# A minibinder for a BspA family leucine-rich repeat protein

The target was a BspA family leucine-rich repeat surface protein from Bacteroidales.

Target sequence: MEIPDKTDMGYMCSHANLCDMETLDISSLDTSEVIRMSYMFGFCEKLTSIDLSRLDTSKAESMRGMFIDCHALTALDLSAFDTSNVEDMSEMFLRCNGLTSLDLSNFDTSKVESMFGMFADCSELVTLNISSFDASNADVGKMFYGCRSLKTVIMKNCSDETVEKIKAELPEGVEIIL

Starting binder sequence: RPVAFLSRTIKYFVGMAKKEGVSPKLVKEAEKFVEEIKEEIKKDPEANESEELIEQAEEMIEKLEEALR

The predicted pose of the binder on its target:
Amino acid sequence: MEIPDKTDMGYMCSHANLCDMETLDISSLDTSEVIRMSYMFGFCEKLTSIDLSRLDTSKAESMRGMFIDCHALTALDLSAFDTSNVEDMSEMFLRCNGLTSLDLSNFDTSKVESMFGMFADCSELVTLNISSFDASNADVGKMFYGCRSLKTVIMKNCSDETVEKIKAELPEGVEIIL
Amino acid sequence: RPVAFLSRTIKYFVGMAKKEGVSPKLVKEAEKFVEEIKEEIKKDPEANESEELIEQAEEMIEKLEEALR
């Protein structure tokens, strides 16, 4: 007899064969004990929207690739996320080609060790709000690789160290709002 | 279906290596991704069909490591 692992929602859409869905209803999903959310919505290429307001992320330690290849999302509301225990945000939005803006001002990144490729190939992203970010102990390599449309990054509450570190990864011509 | 996205991810790391060159960090991320996919494939009842894609991913890692030398 195998007991389900309540702490692991890694690759949920892939394991449940949900990658072809244009919408998902996750309101009945109990994530209160989930530690691993890596690739949870990864490869949901047709997903146009998702309501995440009921998702409990309070125990999540990994959000690596959580939205990798969500090509059809044009907007994403993450204001309900508690990221205070997250250690890995690498590739979290890799190839979210349809997103034009993203507001992560509620994120606590103090425990994050990797942001590698976090927004890589977000080719339509114009405005990003990361005002809450602390990247002093994180790998930020390739964070903005392929962000060809990026114009504005808002960093109003970031330390000078975080600003300088992220600025080195930004495409040419991006305005930083402090 | 974790195996379904292996080829796309292989293309991502190869493309990044071609455009910006190979770095230790790129190799580390590629190794991490391949190892994670191998673990998820073990949970898939159709794992035998994925062996060729896993070999391709491991060959990509070896090529990236050789480029560092």

All structures and outcomes described here were computed, and none was tested in the laboratory.

## The binder's first two helices

E36->Y, in the binder's helix 2, was disfavored by the calculation. It exchanged a carboxylate for a large aromatic ring, but neither this variant nor the starting design could be placed reliably on the target, so no contact explained the result. The starting design remained the current lead.

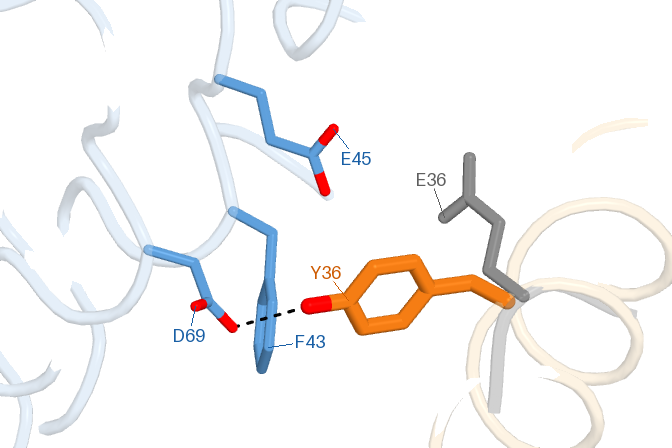
E36->Y near target F43, E45 and D69, with the old binder laid onto the new pose; the old side chain is gray, the new one orange and target residues blue. Only one of the repeated predictions is pictured each time, with dashes for its possible hydrogen bonds; the text goes by what most predictions agree on, which may be fewer bonds.

F5->Y, in helix 1, was predicted to diminish binding. The mutation added only a hydroxyl to the ring. Such a group is costly to bury without a partner, although the binding mode was too uncertain to show whether that happened.

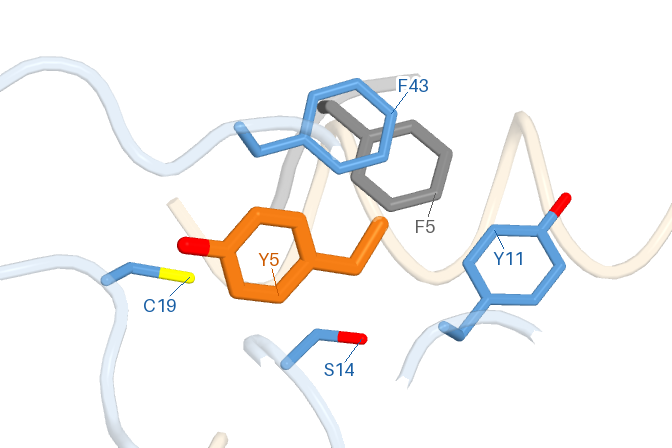
F5->Y with target Y11, S14, C19 and F43.

With F5->H + E40->Q, computed binding went down. Helix 1 received a smaller, more polar ring, and helix 2 lost a negative charge. Neither position had dependable contacts to interpret.

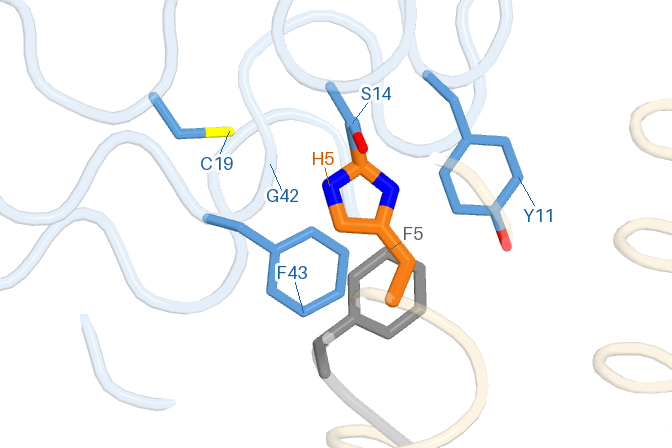
F5->H with target Y11, S14, C19, G42 and F43.

P2->I + E29->I was expected to reduce affinity. Branched hydrophobic side chains replaced the proline at the start of helix 1 and a glutamate in helix 2, and the binder still found no well-defined place on the target.

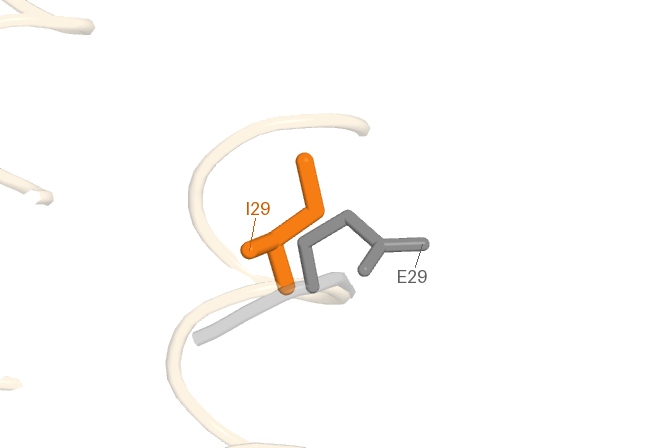
E29->I, with the old binder laid onto the new pose and no target residue close enough to draw.

E40->Q alone was disfavored by the calculation. Turning this helix 2 acid into an amide was therefore unhelpful even without H5, for reasons the uncertain pose could not reveal.

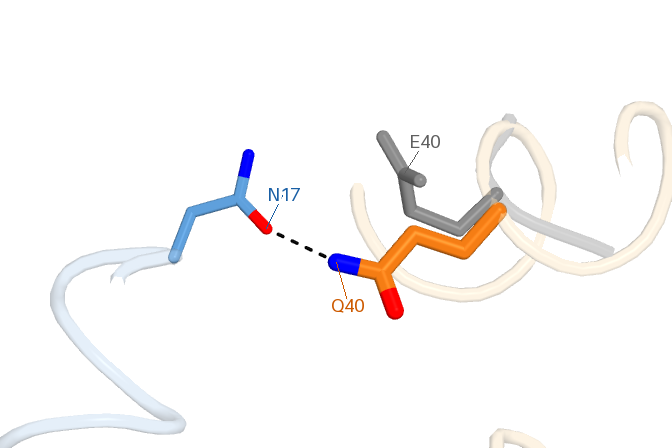
E40->Q near target N17, with the old binder laid onto the new pose.

K25->L + E29->K was predicted to diminish binding. The pair removed one charge from helix 2 and reversed another. The binder's placement stayed unresolved, and the starting design was still the current lead.

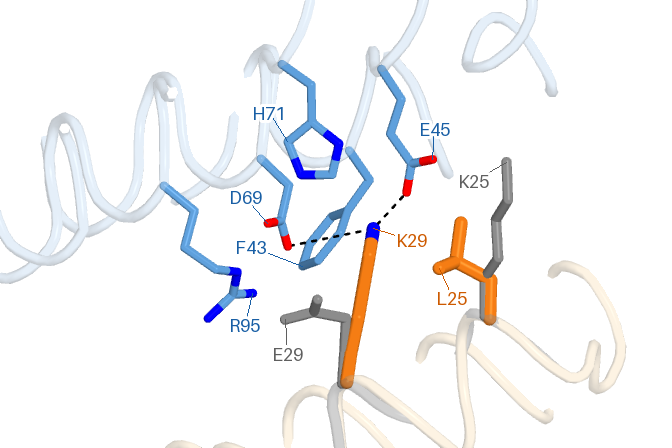
K25->L + E29->K with target F43, E45, D69, H71 and R95, the old binder laid onto the new pose.

With K25->E + E29->Y, the modelled interface improved greatly. The binder now adopted a defined pose, in which E25 rested against target F116. Its Y29 lay against target S90, S114 and F116 and formed hydrogen bonds with S114 and D139. Tyrosine plausibly suited this mixed patch because it offers a ring for packing and a hydroxyl for polar partners. Neither mutation was tried alone, however, so the gain belonged to the pair. Both were carried forward in the current lead.

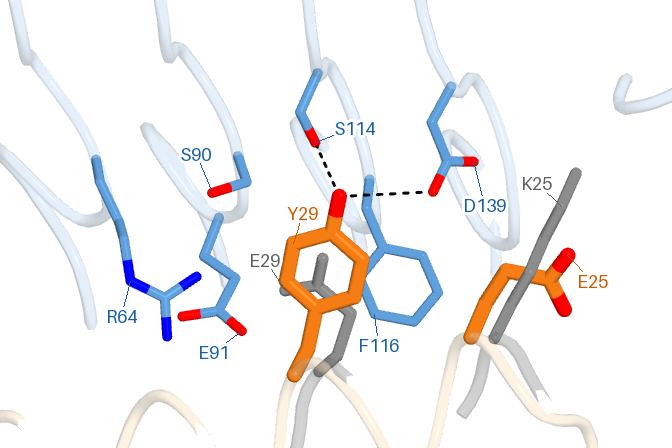
K25->E + E29->Y with target R64, S90, E91, S114, F116 and D139.

## Near the ends of the binder chain

K63->R, in helix 4, was strongly disfavored by the calculation. Both side chains are positive, and neither kept a steady contact with the target, so the contacts did not explain the loss.

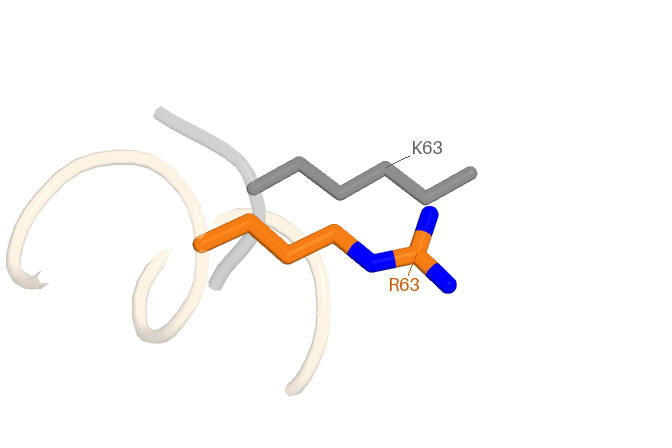
K63->R, with no target residue close enough to draw.

R1->G sent computed binding sharply down. In the current lead, the backbone of this N-terminal loop residue was hydrogen-bonded to the backbone of target S14. With glycine, the binder could no longer be placed reliably. Glycine has the same backbone groups, so its greater flexibility or the missing charge may have been responsible.

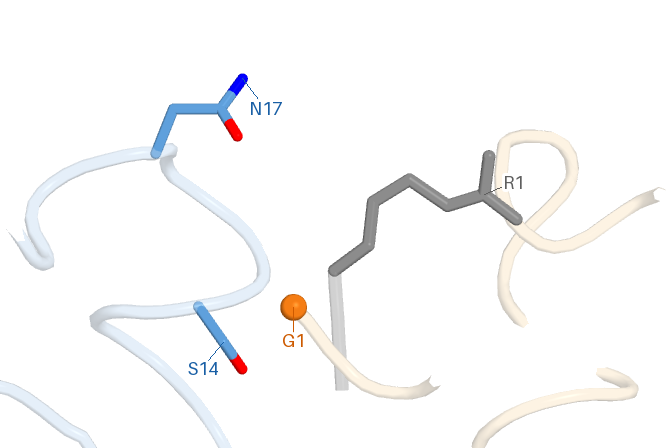
R1->G with target S14 and N17.

F5->G was expected to reduce affinity. The binder's phenylalanine had nestled against target S14, C19 and F43, whereas glycine only grazed F43. Other contacts went too: the backbone bond from binder R1 to target S14, and the packing of binder P2 and F33 against target H15 and F43, respectively. A new hydrogen bond from binder T9 to target R95 and a salt bridge from binder E36 to target R36 did not compensate. The ring probably filled this largely nonpolar patch and steadied its neighbors.

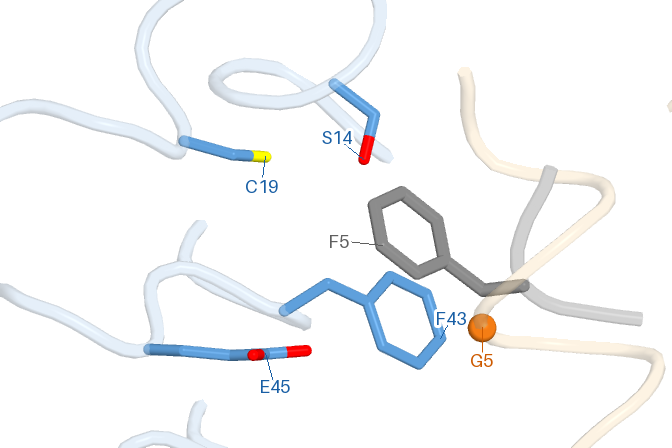
F5->G with target S14, C19, F43 and E45.

## The target surface around E91, F116 and Y145

With Y12->W + Y29->E, the modelled interface deteriorated markedly. In helix 1, Y12 had contacted target L94, R95, D121 and Y145, with a hydrogen bond to D121. Tryptophan kept that bond and lay against L94, R95 and A120. In helix 2, E29 still touched target F116 and gained a salt bridge with R64, but it lost the tyrosine's hydrogen bonds and brought a negative charge close to target E91 and D139.

Elsewhere, binder K32 paired with target D88, while binder P2, F5 and F33 lost packing against target S14, C19 and F43, respectively. Repulsion among the acids was a plausible cause of the decline, but it could not be separated from the effect of the bulkier tryptophan.

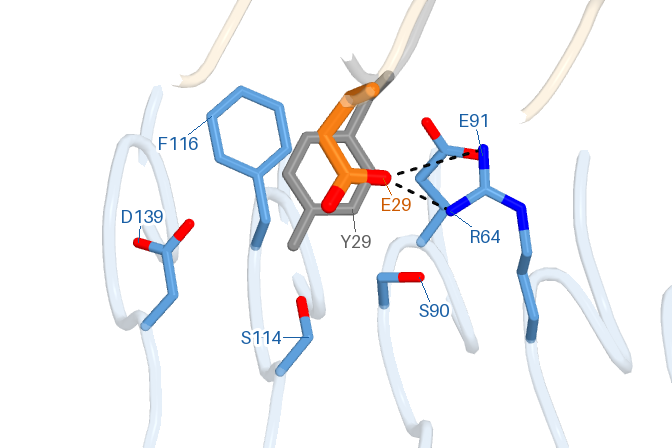
Y29->E with target R64, S90, E91, S114, F116 and D139.

F13->R, in helix 1, was predicted to diminish binding. The phenylalanine had only brushed target E91 and F116. Arginine made fuller contact with both and formed a salt bridge with E91, yet it also approached the positive target R64, which may have offset the attraction. The pose shifted as well. Binder L6 reached target Y11 and Y39, and binder E49 hydrogen-bonded to target H15, while binder E20, E25 and Y29 drew away from target Y145, F116 and S90, respectively.

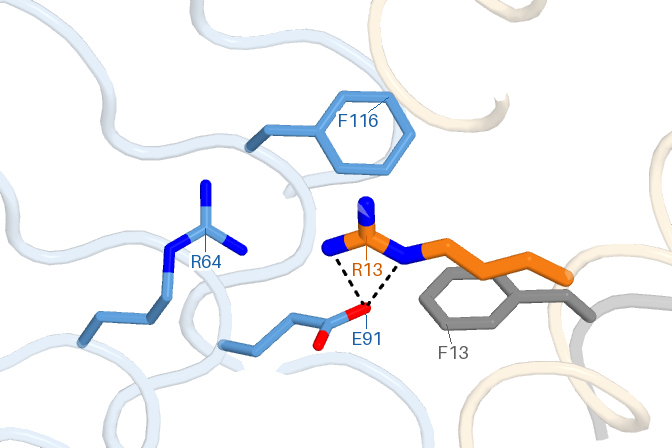
F13->R with target R64, E91 and F116.

G15->M + K19->Y was heavily disfavored by the calculation. Both original helix 1 residues had made only glancing contact with target Y145, and the variant lost its defined pose. The added bulk may have been hard to accommodate, though no reliable contacts were left to confirm this. The current lead still carried only K25->E + E29->Y.

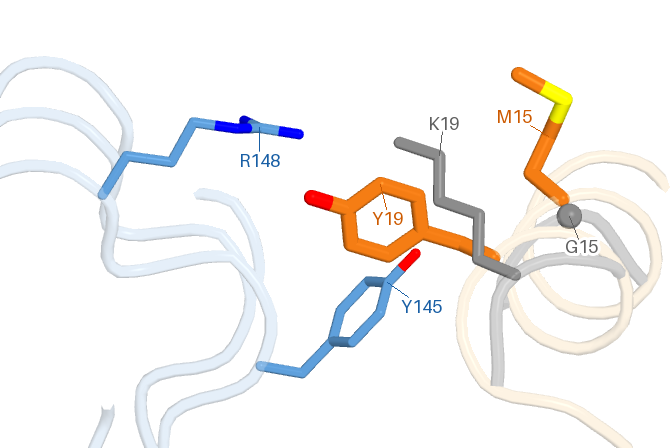
G15->M + K19->Y near target Y145 and R148, with the variant laid onto the earlier design's pose.

## The target surface around S14 and H15

E49->D, in helix 3, was expected to enhance affinity substantially. The glutamate had made no lasting contact with the target. Aspartate, shorter by one methylene group, sat against target H15 and hydrogen-bonded to it. The pose shifted, bringing binder L6 onto target Y11 and Y39 and binder F13 more firmly onto target E91. In exchange, binder Y12 and E20 lost their packing against target Y145, and binder E25 left target F116.

The shorter side chain may have presented its carboxylate to the histidine with less freedom to move. Similar L6 contacts and a hydrogen bond to target H15 had also appeared with F13->R, so those features alone did not guarantee a gain. D49 joined E25 and Y29 in the current lead.

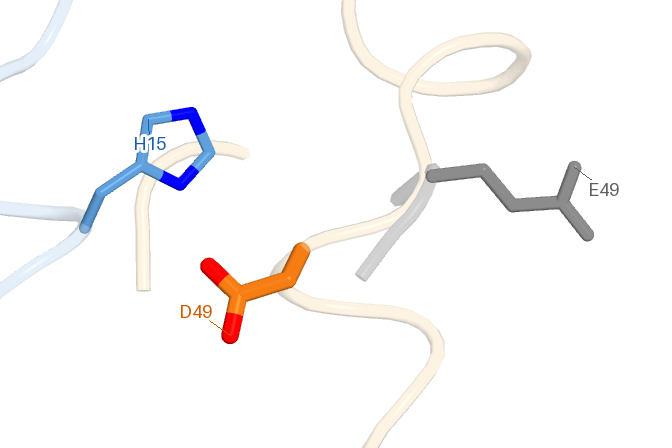
E49->D with target H15, the old binder laid onto the new pose.

R1->G, made this time in the D49 background, was predicted to diminish binding severely. Glycine still formed a hydrogen bond from its backbone to target S14, but the binder moved. Its P2 lost contact with target Y11 and S14, and its F5 left target S14 and met Y11, Y39 and I68. Glycine had now been disfavored in two backgrounds, suggesting that arginine helped to position the start of helix 1 in a way that a backbone bond alone could not.

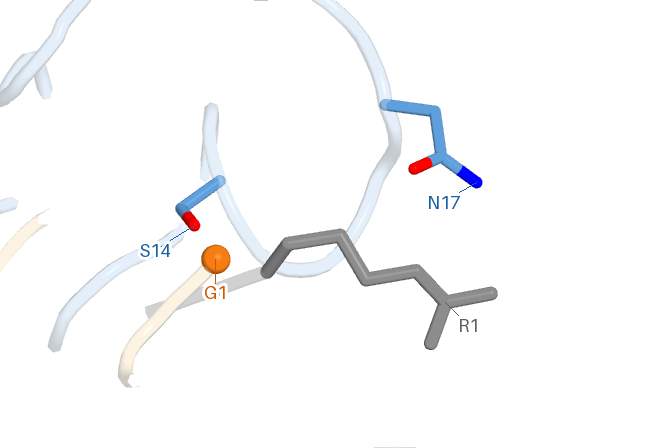
R1->G with target S14 and N17.

With R1->G + F5->G, computed binding fell steeply. The backbone bond to target S14 and the ring's packing against target S14, C19 and F43 gave way to faint contacts, with G1 skimming S14 and F43, and G5 skimming F43. As the pose shifted, binder P2 left target Y11, and binder L6 left both Y11 and Y39. Binder E20 returned to target Y145, and binder Y29 regained its contact with target F116 and its hydrogen bond to S114. These recoveries apparently could not make up for the losses near the N-terminus, and the current lead was retained.

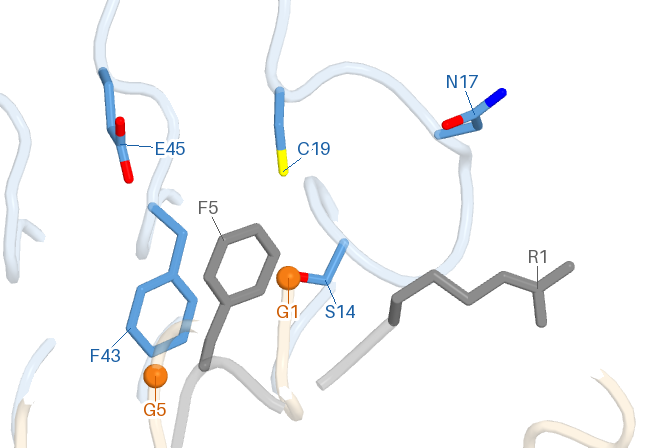
R1->G + F5->G with target S14, N17, C19, F43 and E45.

## The interface as a whole

The best design carried K25->E + E29->Y + E49->D. It had a confidently modelled interface and was predicted to bind far better than the starting design.

Final binder sequence: RPVAFLSRTIKYFVGMAKKEGVSPELVKYAEKFVEEIKEEIKKDPEANDSEELIEQAEEMIEKLEEALR

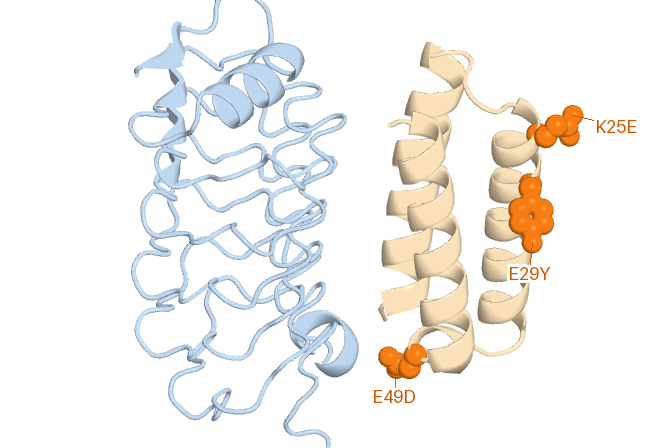
The final complex, with the target pale blue, the binder pale orange and the side chains that differ from the start shown as orange spheres.

Helix 1 carried much of this interface. Binder P2, F5 and L6 covered the target patch formed by Y11, S14, H15, C19, Y39 and F43, flanked by the bonds from binder R1 to target S14 and from binder D49 to target H15. Further along, binder R8 formed salt bridges with target E45 and D69, and binder Y12 hydrogen-bonded to target D121 while lying against L94 and R95. Binder F13 met target E91, L94 and F116, binder M16 met target K142 and Y145, and binder E20 paired with K142.

Helix 4 supplied a second strip. Its I54 and E58 contacted target Y11, and its E65 and L68, with the terminal R69, gathered around target F116. Binder E58, E65 and R69 formed salt bridges with target R36, R64 and D139, respectively, although E65 also lay near the like-charged target E91. These binder positions were never mutated, so their individual worth remained untested. E25 and Y29, which arrived with the first defined pose, were not among the final contacts.

Against this target, the predictions favored a binder with arginine over glycine at position 1, phenylalanine at 5 for the nonpolar patch, phenylalanine over arginine at 13, and a short acid at 49 beside target H15. They also favored E25 and Y29 as a pair, with Y12 retained. They argued against glycine at 1 or 5, added bulk at 15 and 19 together, and, for no visible reason, arginine at 63. They also suggested avoiding new charges at 13 or 29, where a salt bridge to either target R64 or E91 brought the side chain close to the like charge of the other.